Interviewer: What is the target, and where does the binder sit?

Designer: It is the thiamine biosynthesis protein ThiS from a Candidatus Bathyarchaeota archaeon, or possibly one domain of it. The binder, a helical miniprotein of 75 residues, lies against largely hydrophobic strands and their neighbouring loops.

Interviewer: Here is the target sequence: MSKEERIQPVKIIIPKNEKSLRNLLKENNVLIQVKNGHRIVLMEGKSLTDLDQVIPLGKKIVVISFSVLGGG

And here is the starting binder, our initial working design: SNELKEIIKNLFKAFKNGELSSEEFRQALRALIRIFKNDPKAIREIKRYLIEFIKELDKSDKEIIEVLREIIKEI

Co-folded model of the target and the binder:
Amino acid sequence: MSKEERIQPVKIIIPKNEKSLRNLLKENNVLIQVKNGHRIVLMEGKSLTDLDQVIPLGKKIVVISFSVLGGG
Amino acid sequence: SNELKEIIKNLFKAFKNGELSSEEFRQALRALIRIFKNDPKAIREIKRYLIEFIKELDKSDKEIIEVLREIIKEI
Repeated sequence: MSKEERIQPVKIIIPKNEKSLRNLLKENNVLIQVKNGHRIVLMEGKSLTDLDQVIPLGKKIVVISFSVLGGG
Repeated sequence: SNELKEIIKNLFKAFKNGELSSEEFRQALRALIRIFKNDPKAIREIKRYLIEFIKELDKSDKEIIEVLREIIKEI
């Protein structure tokens, strides 16, 4: 089951309530990969790097996974 | 692995499913290209995949075709 989530190169997250980016990423099991640079997080076309910023209800977060970024 | 192709395919799928707007799709592609701006091999592969996607699109998808062509022209 967790393997299916790991093969998702693009994951779209829409928060159901206002919460920090950190908690949103943790809930979706992508926080570690974002912290180690293997995944990037986009909101409205901008990369989000501040994990403590608050993400409004209903805002789309696009998480993109790159195994090759870790190599760089 | 064809990670770049799968990423672009999934971004396009999200757009077609209504999960991303045309603008959100464009901005995600531009962010992806920005990440690889100093990697000519990756940029060439992205360009090739975008051209392939255009060939697979229905001509009624004019808006998205124009978005893809604009991005291809930039890189």

How are mutations judged?

Designer: Each effect is inferred from a modelled interface, so structures and outcomes alike are computed, not measured.

Interviewer: Take L20→M + E24→L + F36→S. Binder L20 rests on target I12, E24 forms a salt bridge with target K60, and F36 lies against target F66.

Designer: This variant is predicted to bind far more weakly, with no reliable placement on the target. Losing both a charge pair and an aromatic contact may be responsible.

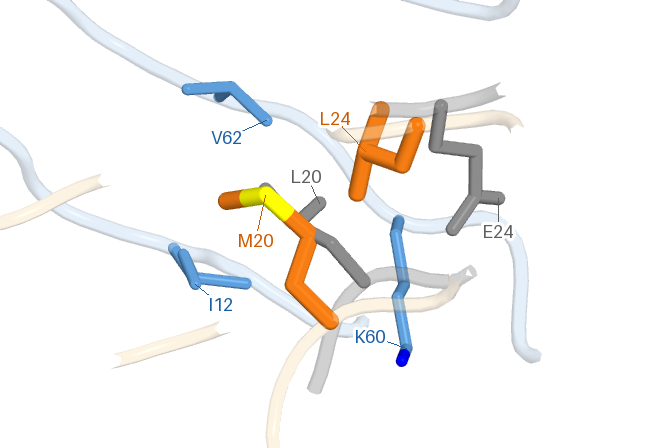
L20→M + E24→L, with old side chains gray, new ones orange, and target I12, K60 and V62 blue. Each close-up shows one of several predicted models, with close polar atoms joined by dashes; only those that persist from model to model count as bonds in the text.

Interviewer: What about L20→F + R34→H + F36→W? Binder L20 and F36 meet target I12 and F66, while R34 grazes target G45.

Designer: It is a much poorer predicted binder, and its position is uncertain. The larger rings might not fit, but no single mutation can be blamed.

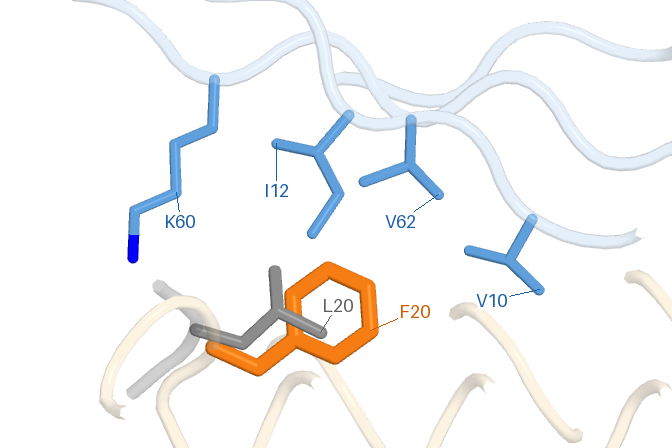
L20→F beside target V10, I12, K60 and V62.

Interviewer: In E19→Y + I35→L + F36→T, the original E19 backbone hydrogen-bonds to target K60, I35 touches target I40, and both I35 and F36 touch target F66. What happens?

Designer: The set is predicted to impair binding severely. No dependable complex emerges, so disturbed packing around target F66 is only a guess.

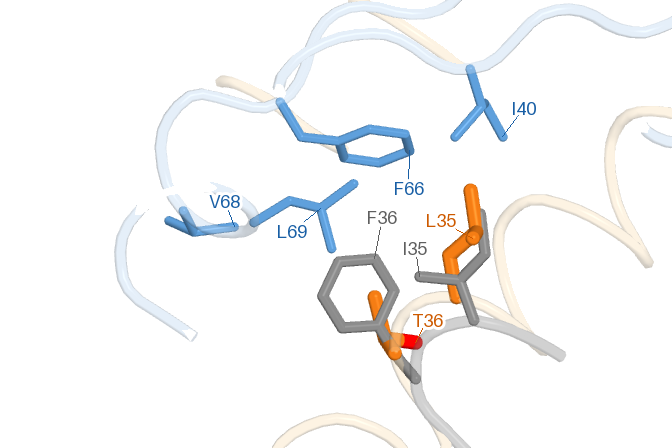
I35→L + F36→T laid onto the working design's pose, near target I40 and F66.

Interviewer: And I7→Y + N10→R + L32→T + F36→R? Binder I7 contacts target I64, N10 contacts target P9 and V10, and I7, L32 and F36 share target F66.

Designer: Predicted binding is far weaker, without a convincing pose. Putting polar groups at three hydrophobic positions probably suits that greasy surface badly.

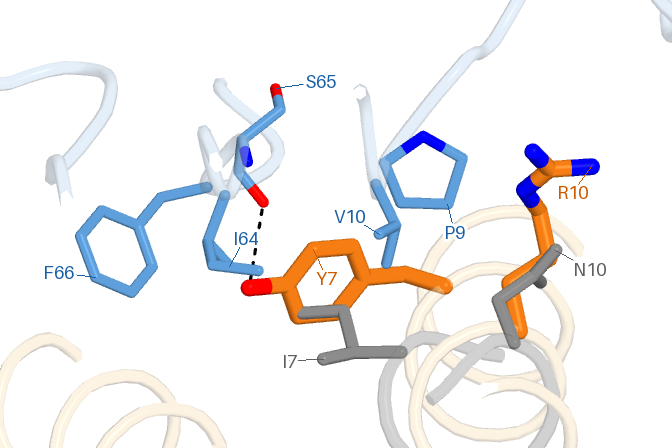
I7→Y + N10→R with target P9, V10, I64 and F66.

Interviewer: How does N10→V + F36→W fare, changing the residue on target P9 and V10 and one on target F66?

Designer: It is a far poorer predicted binder that cannot be placed reliably. Valine's low helix propensity or tryptophan's bulk could contribute.

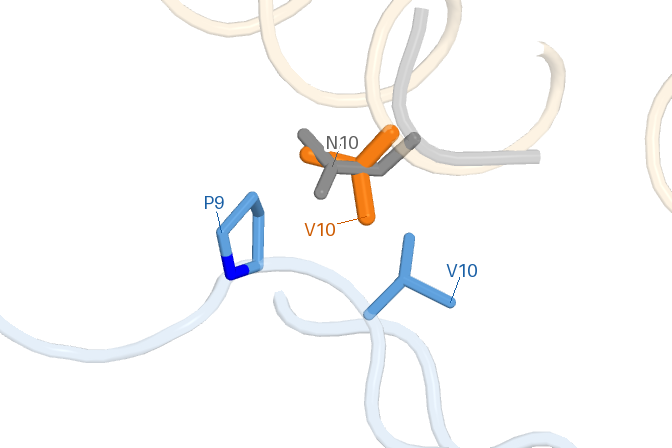
N10→V beside target P9 and V10.

Interviewer: Consider E3→K + L20→F + A31→E + R34→Q. Binder E3 hydrogen-bonds to target S67, L20 and A31 meet target I12 and L42, and R34 brushes target G45.

Designer: Together they are predicted to impair binding greatly, leaving the geometry unresolved. One possible cost is glutamate's charge next to hydrophobic target L42.

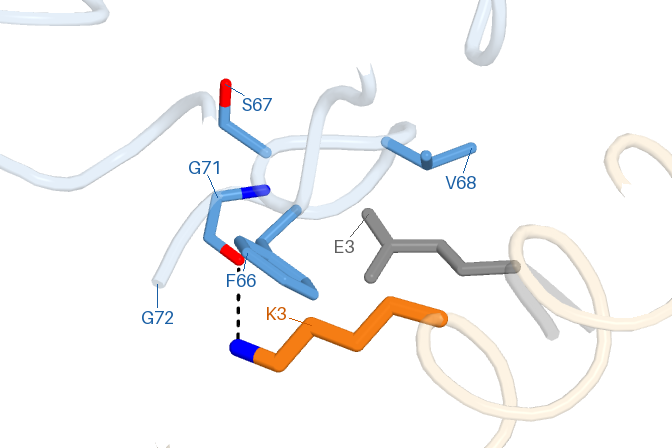
E3→K near target F66, S67 and V68.

Interviewer: What of E3→G + E24→D + A31→V + I35→V? In order, the old residues contact target S67, K60, L42, and I40 with F66.

Designer: This variant is predicted to bind more weakly, so the starting sequence remains the working design. There is no trustworthy pose to read, though all four replacements favor helices less than the originals.

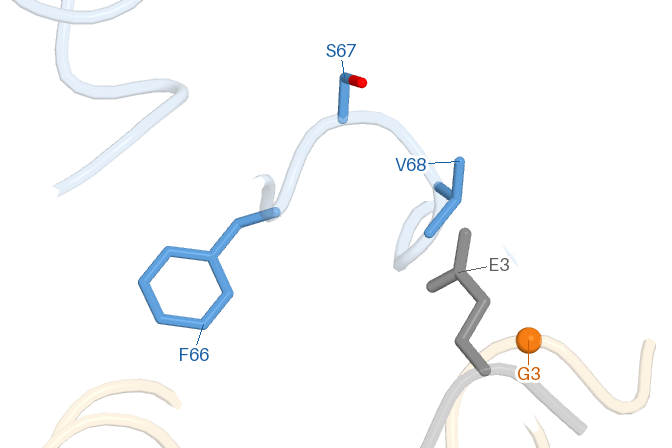
E3→G with target F66, S67 and V68.

Interviewer: Next is N10→S + A28→T. Binder N10 lies on target P9 and V10, and A28 only just reaches target L42.

Designer: The pair is predicted to improve binding and enters the working design. Binder S10 keeps target V10, T28 meets target V62, and contact with target G45 passes from binder Q27 to A31. Threonine may fill a small gap over the strands, although its effect is not separated from serine's.

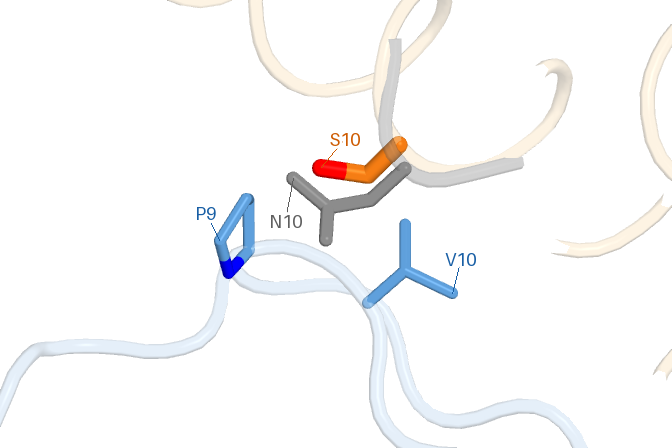
N10→S beside target P9 and V10.

Interviewer: And Q27→D + I64→A? Binder Q27 now touches target E44, while the binder's own I64, in helix 4, has no lasting target contact.

Designer: Predicted binding is about the same, and neither mutation is kept here. Binder D27 still touches target E44 and A64 stays clear, suggesting some tolerance at both positions.

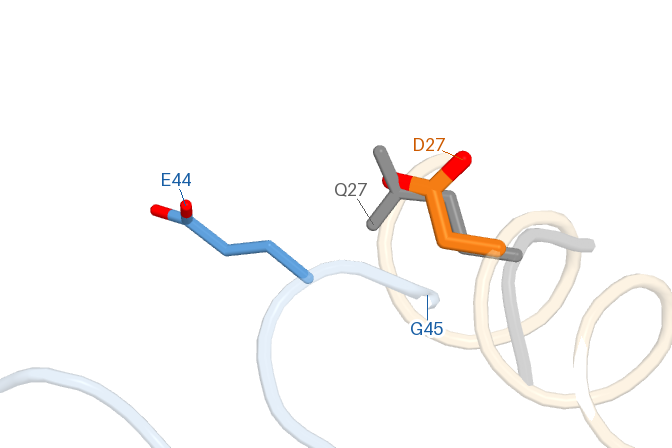
Q27→D beside target E44 and G45.

Interviewer: What follows from L20→I + E24→R + T28→R, at residues contacting target I12, K60 and V62, respectively?

Designer: The result is a much poorer predicted binder with no settled pose. Binder R24 may repel target K60, and R28 may be too large and charged for the strand surface.

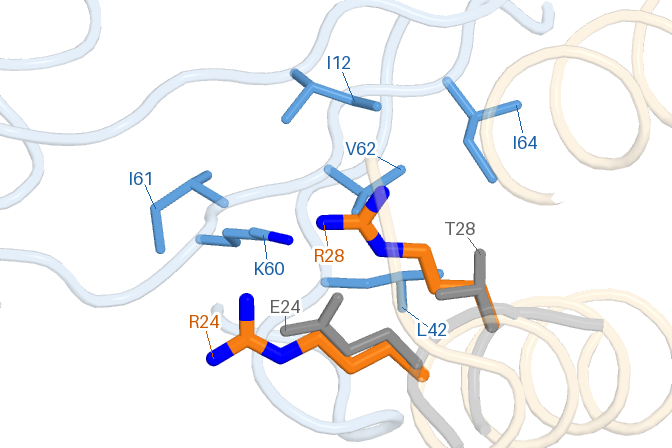
T28→R + E24→R laid onto the working design's pose, near target L42, K60 and V62.

Interviewer: How about S1→R + I7→N? Binder S1 has no steady partner, and I7 sits against target I64.

Designer: It is predicted to bind far more weakly. Yet binder N7 touches target P9 and I64 and hydrogen-bonds to the target S65 backbone, while binder E6 gains target P9 and L32 gains target I64. Those contacts don't explain the decline; burying a polar amide in place of isoleucine may cost more than they return.

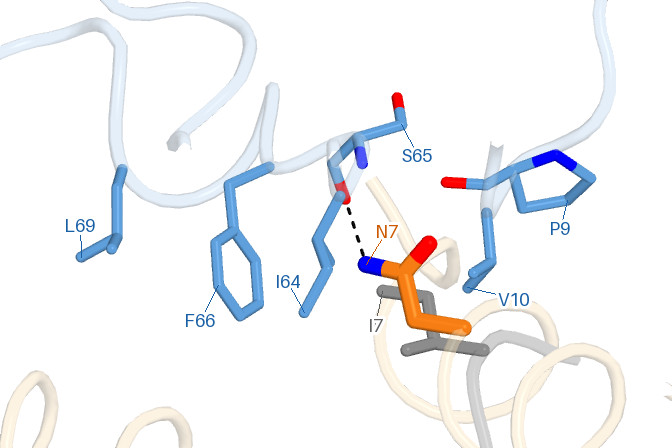
I7→N among target P9, I64, S65 and F66.

Interviewer: Take L11→Y + A14→L + Q27→Y + F36→Y. Binder L11 meets target V10, A14 skims target I12, Q27 meets target E44, and F36 meets target F66 and L69.

Designer: These are predicted to impair binding sharply, and no clear arrangement results. Every side chain grows, so crowding is plausible.

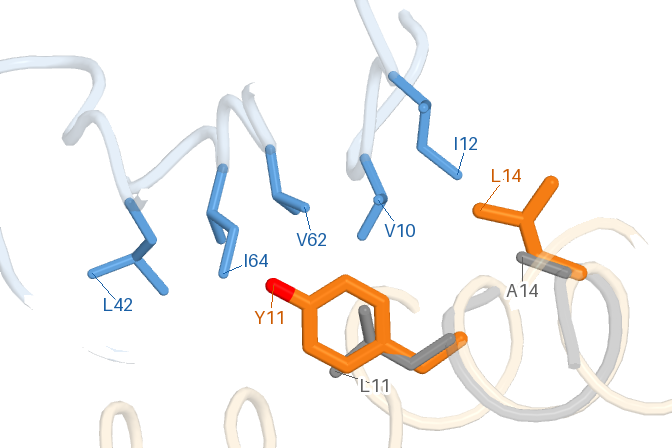
L11→Y + A14→L laid onto the working design's pose, near target V10 and I12.

Interviewer: And E6→R + R26→M + A31→G? Binder E6 grazes target P9, R26 has no regular target contact, and A31 rests on target L42 and G45.

Designer: This variant is predicted to bind more tightly and becomes the working design. Binder R6 still only grazes target P9, M26 gains no partner, and G31 scarcely reaches target L42 and G45. The contacts offer no clear explanation, though glycine might let the helix settle differently.

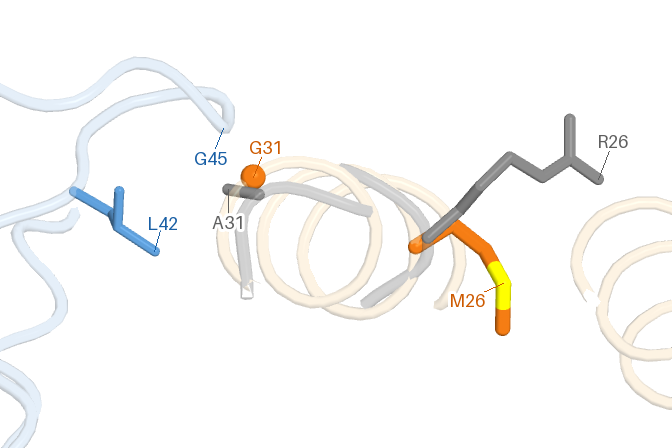
A31→G + R26→M with target L42 and G45.

Interviewer: What about E3→Q + L11→F + S21→A? Binder E3 now touches target F66 and V68 and hydrogen-bonds to the backbone of target S67 and V68. Binder L11 meets target V10, and S21 brushes target K60.

Designer: That gives a poorer predicted binder. Binder Q3 loses the hydrogen bonds, F11 only skims target V10, and A21 still brushes target K60. A looser hold by helix 1 seems likely.

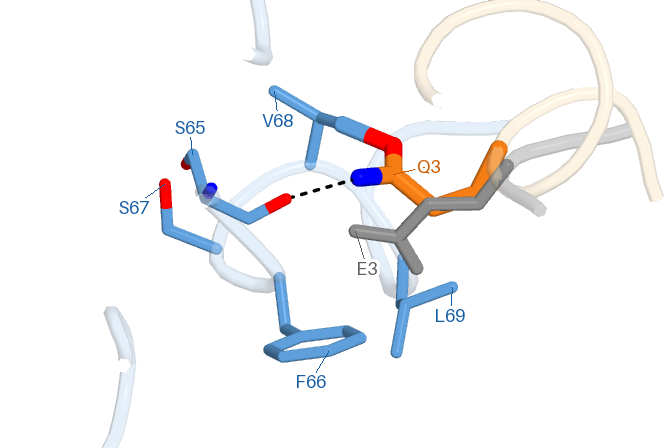
E3→Q near target S65, F66, S67 and V68.

Interviewer: Then E3→Y + S10→M + Q27→N + G31→Y? Binder E3 has those backbone bonds, S10 contacts target P9 and V10, Q27 contacts target E44, and G31 lightly touches target L42 and G45.

Designer: It is predicted to bind much more weakly. Binder Y3 touches the same loop without hydrogen bonds, M10 adds target Q8, and N27 hardly reaches target E44. Binder Y31 meets target I40, L42 and S47, while T28 loses target V62 and I35 loses target I40. That ring may prop helix 2 away from the strands.

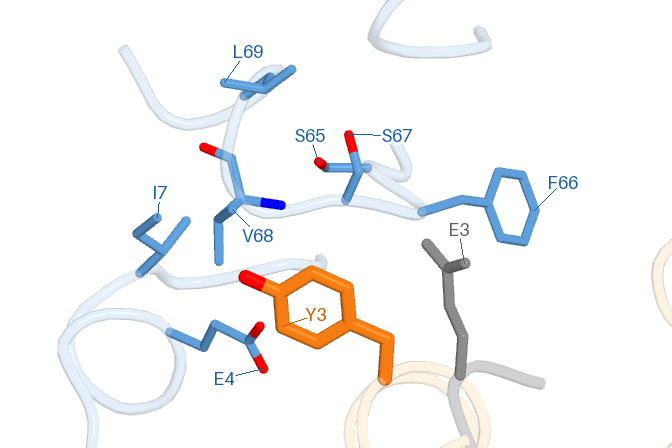
E3→Y beside target F66, S67 and V68.

Interviewer: How does Q27→D + K62→V + K73→R compare? Binder Q27 touches target E44, and neither helix 4 lysine has a steady target contact.

Designer: Predicted binding is essentially unchanged, so the working design stands. Binder D27 keeps target E44, and helix 4 stays clear. Binder E3 loses its bond to target V68 and I7 loses target P9, apparently at little cost.

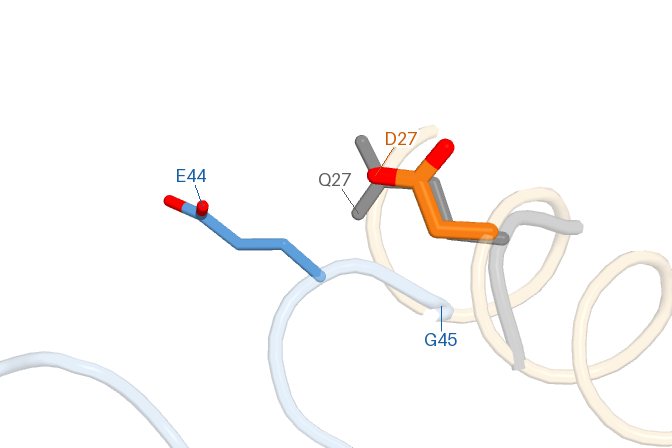
Q27→D with target E44 and G45.

Interviewer: Consider E3→D + E19→D + S21→I + E24→D. Binder E3 bonds to target S67 and V68. Target K60 bonds to the binder's E19 backbone, brushes its S21 and pairs with its E24.

Designer: This is a far poorer predicted binder. Binder D3 keeps a bond to target S67 but loses target V68. At target K60, binder D19 and I21 behave as their predecessors do, and D24 keeps the salt bridge without the packing. Aspartate's shorter reach and lower helix propensity may matter even with charge preserved.

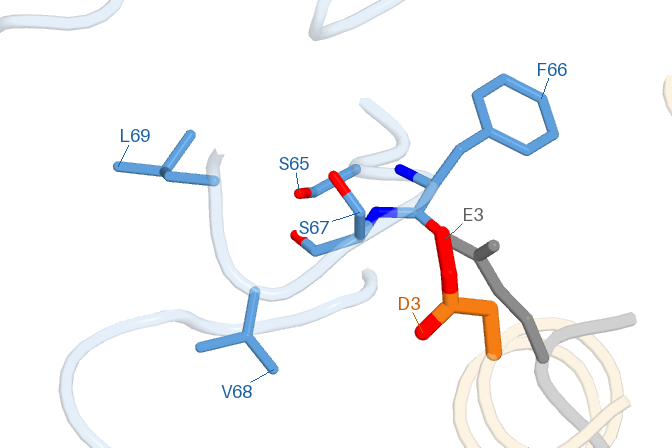
E3→D near target F66, S67 and V68.

Interviewer: And R6→M + I7→F + L11→M? Binder R6 grazes target P9, I7 nestles among target P9, I64 and F66, and L11 meets target V10.

Designer: The trio is predicted to impair binding heavily, with no credible pose. Phenylalanine may not fit isoleucine's space, but the other mutations could contribute.

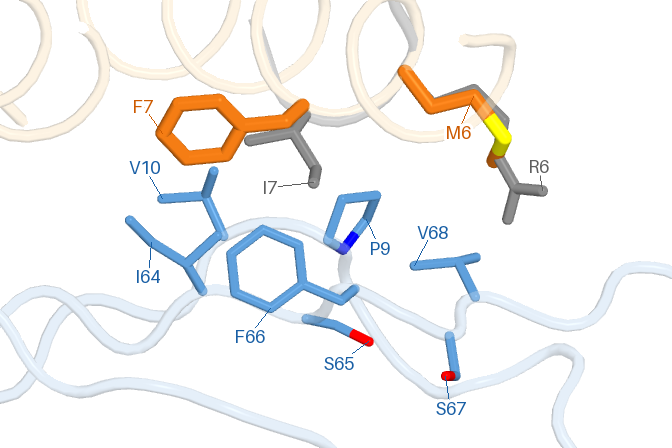
I7→F + R6→M with target P9, V10, I64 and F66.

Interviewer: What about F36→L + K62→V + I64→A + K73→R? Binder F36 lies on target F66, and the three helix 4 residues lack steady target contacts.

Designer: This variant is predicted to bind more tightly, and all four mutations are carried forward. None of the new side chains contacts the target steadily; binder E19 gains target I12, and I35 loses target I40. The helix 4 mutations also appear in the neutral variants with Q27→D, so a small repositioning allowed by leucine is plausible, but no variant isolates it.

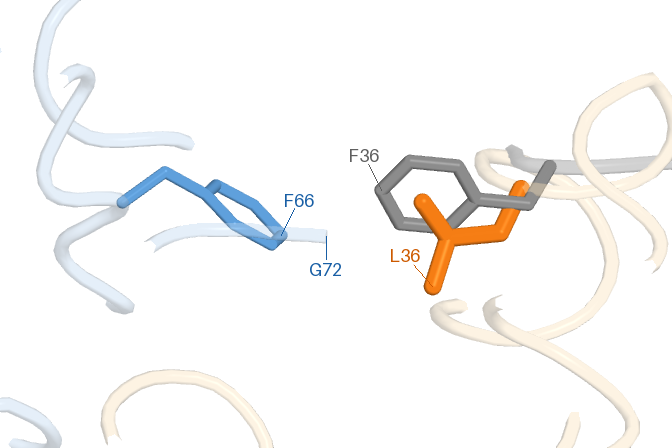
F36→L with target F66 and G72.

Interviewer: Which design is best overall?

Designer: That one, a far better predicted binder than the start, with a confidently modelled interface. It carries E6→R + N10→S + R26→M + A28→T + A31→G + F36→L + K62→V + I64→A + K73→R.

Its sequence is: SNELKRIIKSLFKAFKNGELSSEEFMQTLRGLIRILKNDPKAIREIKRYLIEFIKELDKSDVEAIEVLREIIREI

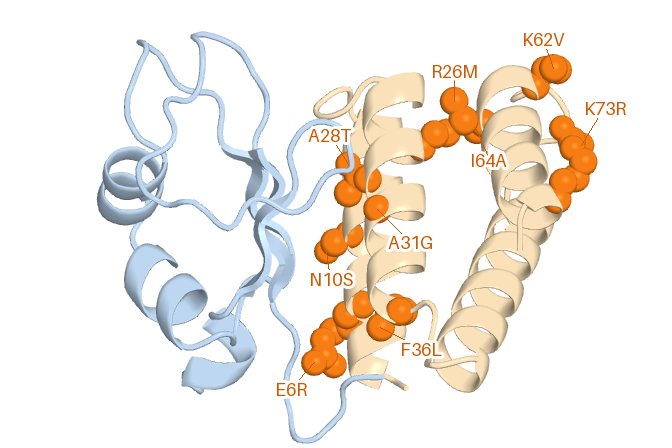
The whole final complex, with the target pale blue, the binder pale orange, and side chains that differ from the start as orange spheres.

Interviewer: So what does this target want from a binder?

Designer: The predictions favor a hydrophobic centre of moderately sized aliphatic side chains: binder I7 on target P9, I64 and F66, L11 on target V10, L20 on target I12, and L32 on target F66. Small residues go alongside, with binder S10 on target P9 and V10, T28 on target V62, and glycine at 31.

At the edges, they favor glutamate at binder position 3, beside target S67, and at 24, paired with target K60. The binder's E19 backbone also bonds to that lysine, and its R34 bonds to the target G45 backbone. Binder position 27 appears to accept glutamine or aspartate, and 36 need not be aromatic.

They disfavor combinations that put aromatic bulk at binder positions 7, 11, 20 or 31, bring charge into the centre, make its aliphatic residues polar, or shorten or reverse the charge of the edge glutamates. Since every variant combines mutations, each of these preferences remains an inference.